# Fitting a Minibinder to a Brachybacterium NUDIX Protein

Let us begin with a tyrosine. It sat in a loop of our target, a NUDIX domain-containing protein from Brachybacterium, where both helices of a 63-residue minibinder met it. The site also offered a cluster of glutamates, a hydrophobic patch and an aspartate-bearing loop.

Nothing here was measured: every structure and every effect on binding was a prediction.

The target sequence: MVQRLPSASMVPHAEYLAGLPRKRVITSALLVEEDRRVLCVEPTYKSTWHLPGGTVEQGESPSEACLRECREELGISIGLGRLLAVGHIEPGADDPHGALAYVYEASMNPPAIDGLDLAKDEIRSAAWLGCQEMHRQLSPLALRFVRSGMEAVDRGGLVEFDRDERSTGSGRGSRRR

The starting binder: EKKGRPPTEEELQEFLEKLRRRGDRMLAHLLLDSPDGKLGPEVLRKVEEVKQRKIEEFFESYA

Co-folded model of the target and the binder:
Amino acid sequence: MVQRLPSASMVPHAEYLAGLPRKRVITSALLVEEDRRVLCVEPTYKSTWHLPGGTVEQGESPSEACLRECREELGISIGLGRLLAVGHIEPGADDPHGALAYVYEASMNPPAIDGLDLAKDEIRSAAWLGCQEMHRQLSPLALRFVRSGMEAVDRGGLVEFDRDERSTGSGRGSRRR
Amino acid sequence: EKKGRPPTEEELQEFLEKLRRRGDRMLAHLLLDSPDGKLGPEVLRKVEEVKQRKIEEFFESYA
């Protein structure tokens, strides 16, 4: 027996809201030392380095998450500055919703590595990386976080970074014309 | 330095919440590295190894 009902009262209000599209929010701290070196961490579980940070949890704001993540990873209370960059991270096979990335200006006092209390099972080391080191050690997306954040530091304001439009053609567009 | 007693329920719940956040953080960074957003079994195994070591340390601190 097939039953078709009018859609006038299809779902409760709460169920409708729970079905709306969602995106994760990721937060990162951009700590910059003289000579434009950036604090990066070497994880124990992958080969590439990244900025301190992580997932914004239920019930916290992105800024609260940034403070919490740095406390958990580095053992410090950072000075949190302004939002420097927001980016879109494309959906993928095991991440069907993608994410928004928030990059915050941050500081630590004193700015010394030996004052950190690293979560050693998760973070093998931390270092102030220069441009060449970051290019070698960060993934392309992590490097985009840094470059967008540094641009915002230099210019003021907020930098939005989206999908790389040059890669949408996948070699087809660049070989024509 | 061992406490010589089992953890309280509050201590256990706090630990479990921290462990979950640690996992979420590791997965978030791994997804950022993956061009297609896919996590392989070896990558996930490393995440579990980190979590298991913390579980062992937690209970050993209460022996």

Each trial modified the working design, meaning the best binder up to that point, and was compared with it.

## 1. Val43 to Glu

Changing Val43 to Glu, in the binder's second helix, was expected to enhance affinity. Valine had no steady partner, and glutamate only grazed that tyrosine, target Tyr45. Elsewhere, binder Val47 settled against the same tyrosine and Leu39 against target Asp94, while Met26 and Leu31 lost some packing. The benefit may therefore have been indirect. This variant became the working design.

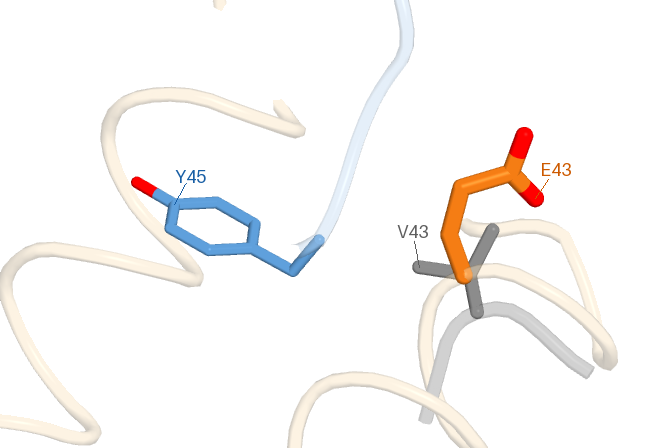
Val43 to Glu beside target Tyr45, with the old side chain in gray, the new one in orange and the target in blue. Here and below, any dashes link polar atoms that lie close in one sampled model; some don't hold up in repeat predictions, and the text doesn't count them.

## 2. Lys54 to Arg

Lys54 to Arg, farther along the second helix, left predicted affinity about the same. Lysine had rested against target Asp121 and formed a salt bridge with it, whereas arginine hardly reached it. That bridge was apparently dispensable, or offset by shifts elsewhere. The lysine stayed.

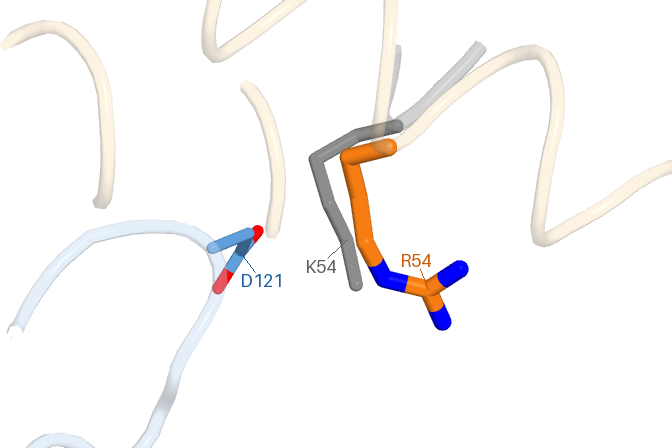
Lys54 to Arg, shown with target Asp121.

## 3. Asp24 to Glu and Leu32 to Asn

Two substitutions in the first helix, Asp24 to Glu and Leu32 to Asn, made a poorer predicted binder. Position 24 still held a negative charge near target Glu57. Leucine had covered the target's hydrophobic patch of Ile26, Ile89, Leu141 and Phe145, but asparagine reached only the last two. A polar amide on a greasy surface was the likelier cause, although the substitutions were not tested separately. Neither was kept.

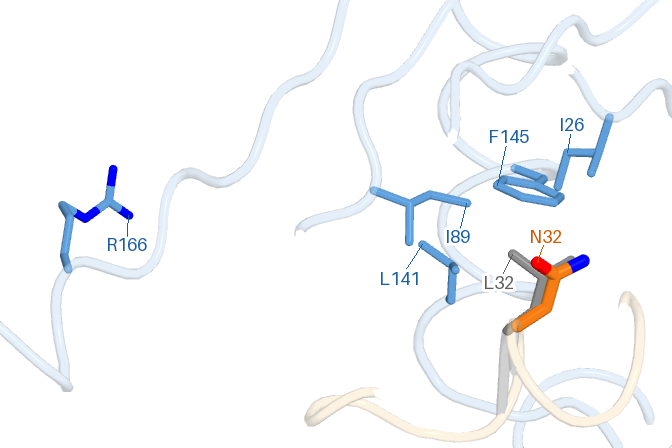
Leu32 to Asn among target Ile26, Ile89, Leu141 and Phe145.

## 4. Met26 to Ile

Met26 to Ile, in the first helix, was predicted to be harmless, though no improvement. Both side chains lay against target Tyr45, suggesting that another aliphatic residue of similar size could serve the ring equally well. The working design retained methionine.

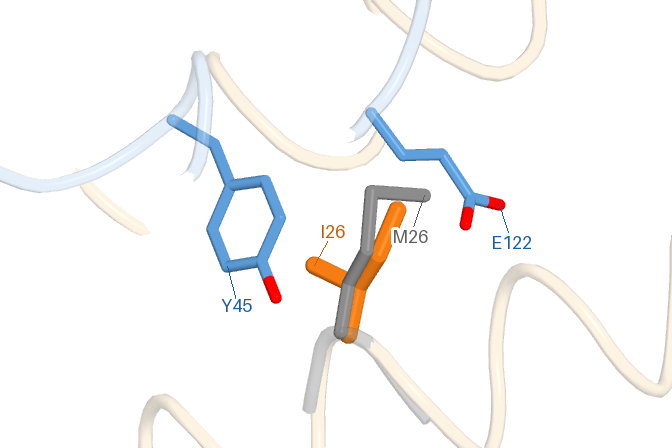
Met26 to Ile, with target Tyr45 and Glu122.

## 5. Met26 to Tyr

With Met26 to Tyr, predicted affinity was far lower. The new ring still met target Tyr45 and even added packing and a hydrogen bond with target Glu122. Earlier in the helix, however, binder Arg20 lost its salt bridge to target Glu57, and Arg21 left target Arg68. The bulkier residue may have disturbed how the helix sat, so the extra local bond was a poor guide to the whole interface. The variant was dropped.

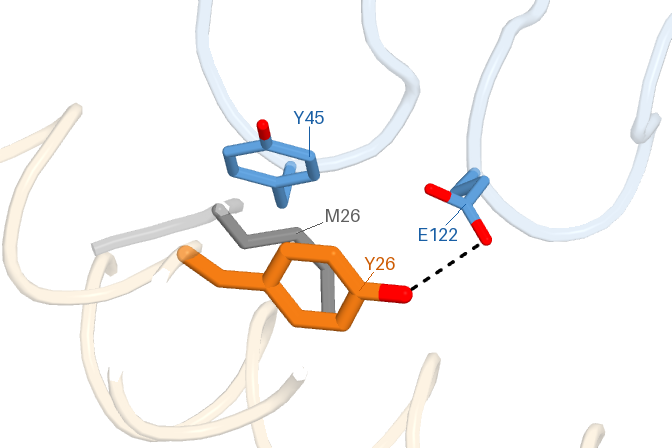
Met26 to Tyr, with target Tyr45 and Glu122.

## 6. Arg21 to Lys and Gly37 to Glu

Arg21 to Lys in the first helix, together with Gly37 to Glu in the binder's loop, was expected to reduce affinity. Lysine kept arginine's contact with target Glu57, but lost both the packing against Arg68 and the salt bridge to Glu72. In the loop, glycine's backbone hydrogen bond to target Asp94 gave way to glancing contacts. Either loss could have mattered, and both substitutions were discarded.

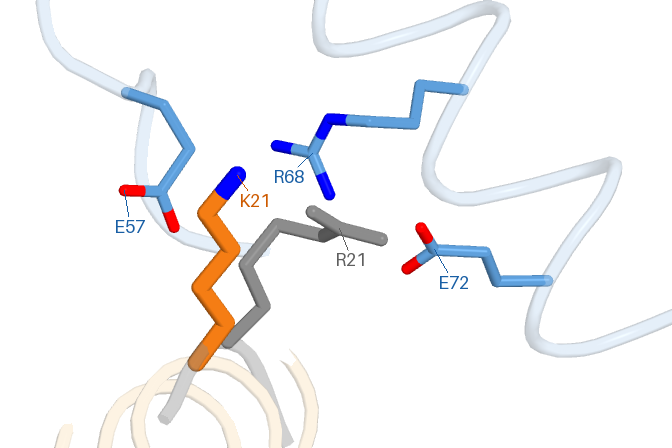
Arg21 to Lys near target Glu57, Arg68 and Glu72.

## 7. Leu32 to Met and Leu39 to Arg

Pairing Leu32 to Met with the loop substitution Leu39 to Arg gave a comparable predicted binder. Methionine held on to target Ile89 and Phe145 and added a backbone hydrogen bond to Ser139. Unlike asparagine, it kept the position hydrophobic, which may explain the tolerance.

The arginine gained a hydrogen bond to target Asp94 but came near the positive target Arg24, and binder Asp36 and Gly37 lost their backbone bonds to the target. Gains and losses perhaps cancelled, and the working design was unchanged.

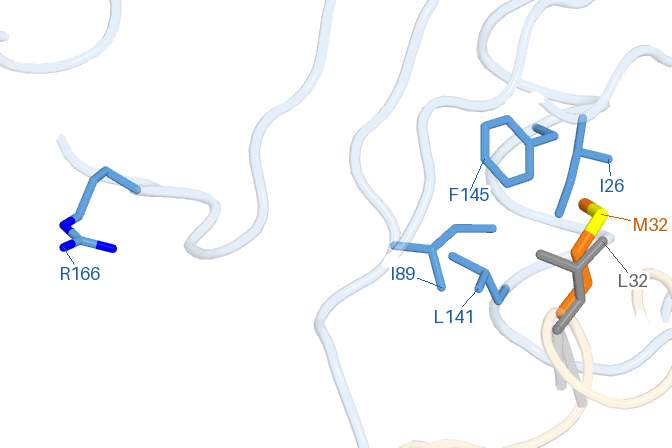
Leu32 to Met among target Ile26, Ile89, Leu141 and Phe145.

## 8. Met26 to Gly

Met26 to Gly was predicted to be very harmful. Without a side chain, the position scarcely touched target Tyr45, and binder Asp24 and His29 each lost a contact too. Glycine also tends to destabilize helices. Taken with isoleucine and tyrosine, this suggested a need for a medium-sized hydrophobic residue, and methionine remained.

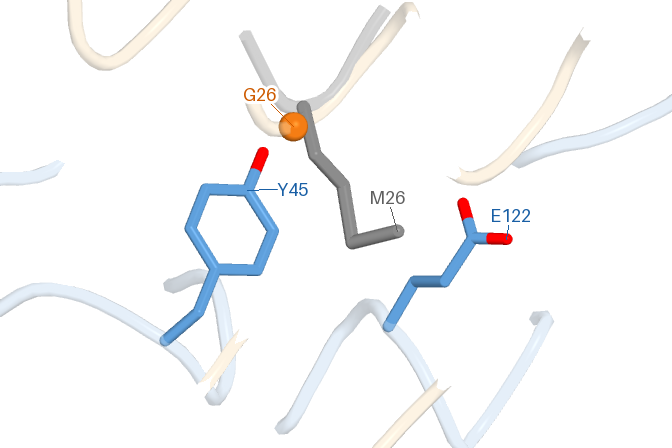
Met26 to Gly, with target Tyr45 and Glu122.

## 9. Pro35 to Asp and Gly37 to Thr

The loop substitutions Pro35 to Asp and Gly37 to Thr produced a much poorer predicted binder. Position 35 only brushed the target before and after, but threonine lost glycine's backbone bond to target Asp94. Binder Leu32 also came away from target Leu141 and Phe145. Glycine permits backbone angles that a branched residue resists, so the loop may have changed shape, though removing proline could also have contributed. The pair was set aside.

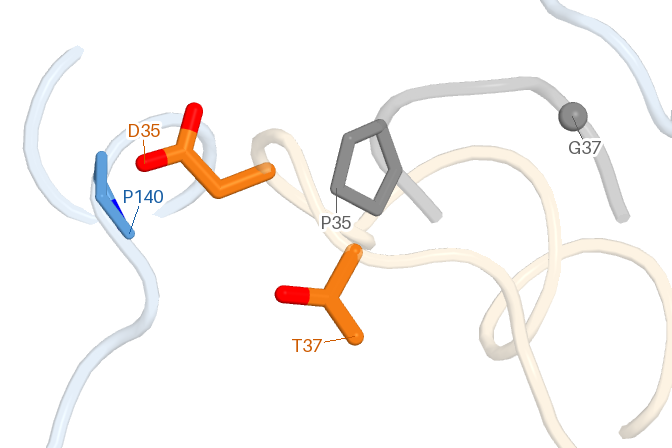
Gly37 to Thr and Pro35 to Asp with target Pro140, the old binder superimposed on the new pose.

## 10. Gly40 to Asp and Glu57 to His

Predicted affinity was higher with Gly40 to Asp in the binder's loop and Glu57 to His in its second helix. Neither position had a steady target contact before or after, so direct contacts did not explain the result. Among other shifts, binder Arg22 gained a salt bridge to target Glu72, while Asp24 lost its backbone bond to target Thr55. Both substitutions were carried forward.

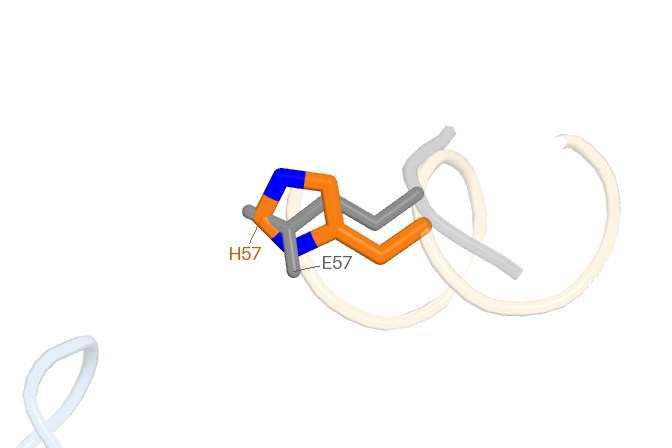
Binder Glu57 to His, with no target residue close enough to draw.

## 11. Arg22 to Ala and Asp24 to Asn

Arg22 to Ala and Asp24 to Asn, both in the first helix, were together predicted to be helpful. Alanine surrendered salt bridges to target Glu72 and Glu122. Asparagine, however, replaced a like-charge encounter with target Glu57 by a hydrogen bond, and the backbone bond to target Thr55 returned. Binder His57 also acquired a hydrogen bond to target Asp121.

Relief of repulsion plausibly outweighed the lost bridges, but neither substitution could be credited alone. Both entered the working design.

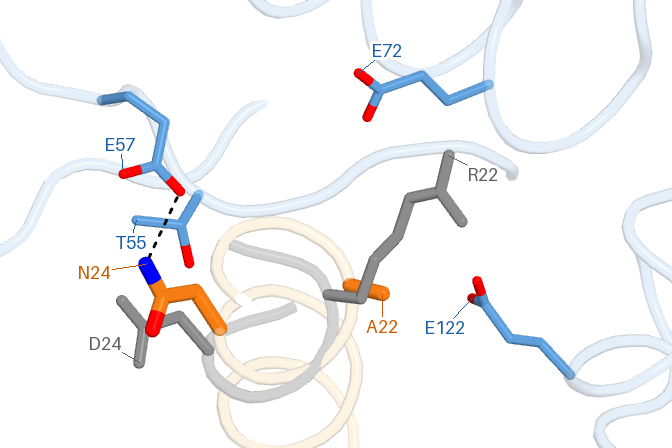
Asp24 to Asn and Arg22 to Ala, with target Thr55, Glu57, Glu72 and Glu122.

## 12. Leu31 to Asp

Leu31 to Asp, late in the first helix, made little difference to predicted affinity. Leucine had leaned on target Asp95. Aspartate formed a salt bridge with target Arg24 but also put a negative charge beside Asp95, so attraction and repulsion may have balanced. Leucine was retained.

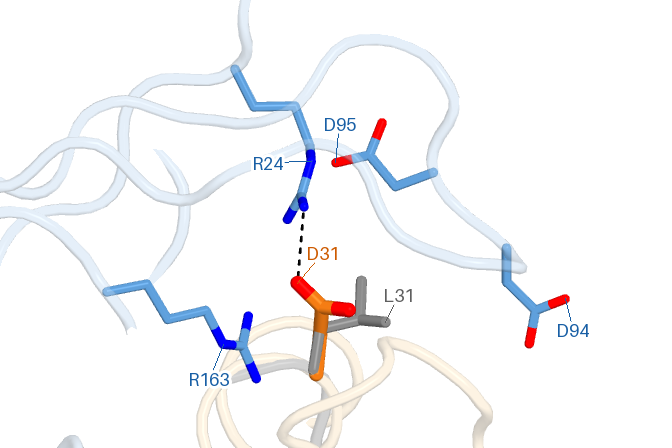
Leu31 to Asp near target Arg24, Asp94, Asp95 and Arg163.

## 13. Pro35 to Trp and Gly37 to Trp

Pro35 to Trp with Gly37 to Trp was expected to reduce affinity sharply. The variant could not be placed reliably on the target, so its contacts could not be interpreted. Two large rings may have been incompatible with the loop shape that let Gly37 bond to target Asp94. Neither was adopted.

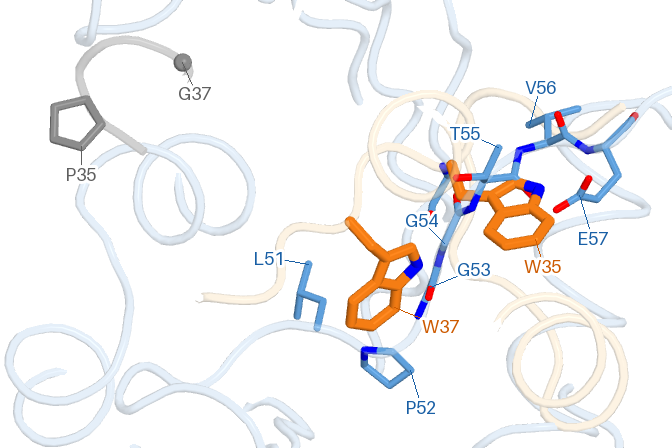
Gly37 to Trp and Pro35 to Trp, overlaid on the earlier design's pose, with target Thr27 and Leu51 through Glu57.

## 14. Lys54 to Tyr

After Lys54 to Tyr, predicted affinity was essentially unchanged. By now the lysine lay against target Asp121 and Glu122, with a salt bridge to the latter. Tyrosine packed against Glu122 and hydrogen-bonded to it instead. As with arginine earlier, a salt bridge from this position seemed optional. The working design kept lysine.

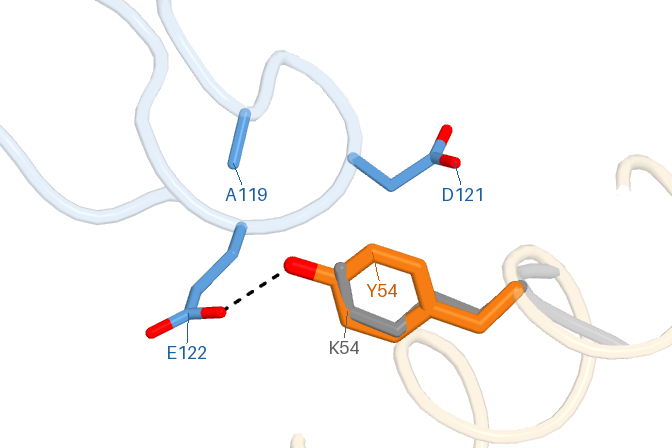
Lys54 to Tyr beside target Ala119, Asp121 and Glu122.

## 15. Pro35 to Glu and His57 to Asn

The combination of Pro35 to Glu and His57 to Asn was predicted to be neutral. Position 35 remained without a steady partner. Asparagine lost histidine's hydrogen bond to target Asp121, perhaps offset by a new salt bridge to that residue from binder Lys54. The pair was not kept, but it suggested that proline was replaceable, casting more suspicion on position 37 in the earlier loop variants.

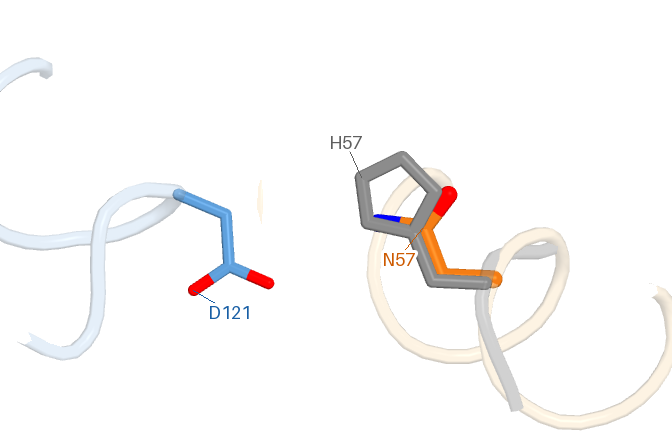
His57 to Asn, shown with target Asp121.

## 16. Arg20 to Lys

Arg20 to Lys, in the first helix, yielded neither a better nor a poorer predicted binder. The salt bridge to target Glu57 disappeared, and lysine found no other steady contact. That bridge probably contributed little, so its loss alone was unlikely to explain the result for Met26 to Tyr. Arginine stayed.

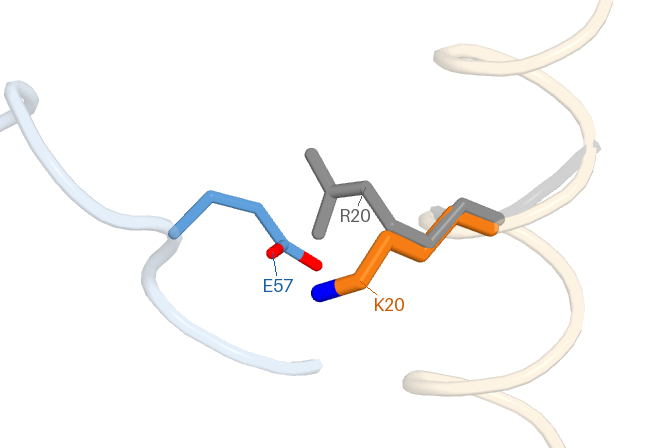
Arg20 to Lys, shown with target Glu57.

## The final design and what the target favored

The best design overall came from trial 11: EKKGRPPTEEELQEFLEKLRRAGNRMLAHLLLDSPDGKLDPEELRKVEEVKQRKIEHFFESYA

It carried Arg22 to Ala, Asp24 to Asn, Gly40 to Asp, Val43 to Glu and Glu57 to His. Its predicted affinity was far higher than that of the starting binder, and its interface was modelled with confidence.

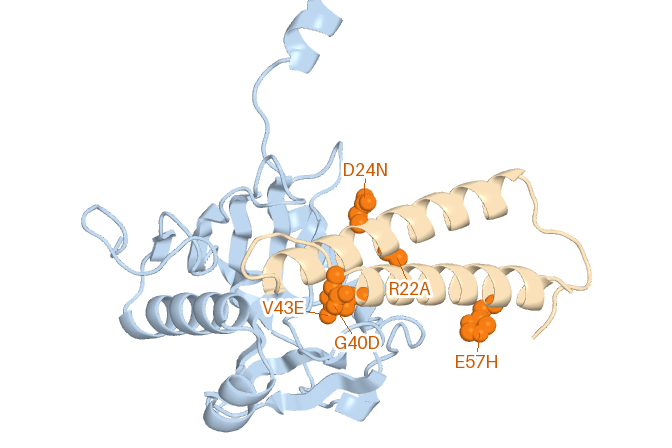
The final complex, with the target in pale blue, the binder in pale orange and side chains that differed from the start as orange spheres.

So what did this target want? In the predictions, the binder's first helix carried most of the interface. Arg21 and Arg25 supplied positive charge to the target's glutamate cluster, His29 hydrogen-bonded to target His50 and Gly53, and Asp33 engaged target Lys46, Thr48 and Ser139. Arg25, His29 and Asp33 were never varied, so their importance rested on modelled contacts alone.

The predictions favored a medium-sized hydrophobic side chain at binder position 26, against target Tyr45. Less directly, through paired substitutions, they favored arginine at 21, a neutral amide at 24, a hydrophobic residue at 32 and glycine at 37, where the backbones of binder and target met. Glutamate was preferred to valine at 43, while positions 20, 31 and 54 tolerated the alternatives tried.

They argued against glycine or a bulky ring at 26 and, more tentatively, against an acid facing target Glu57, a polar residue on the hydrophobic patch, or a side chain in place of the loop's Gly37.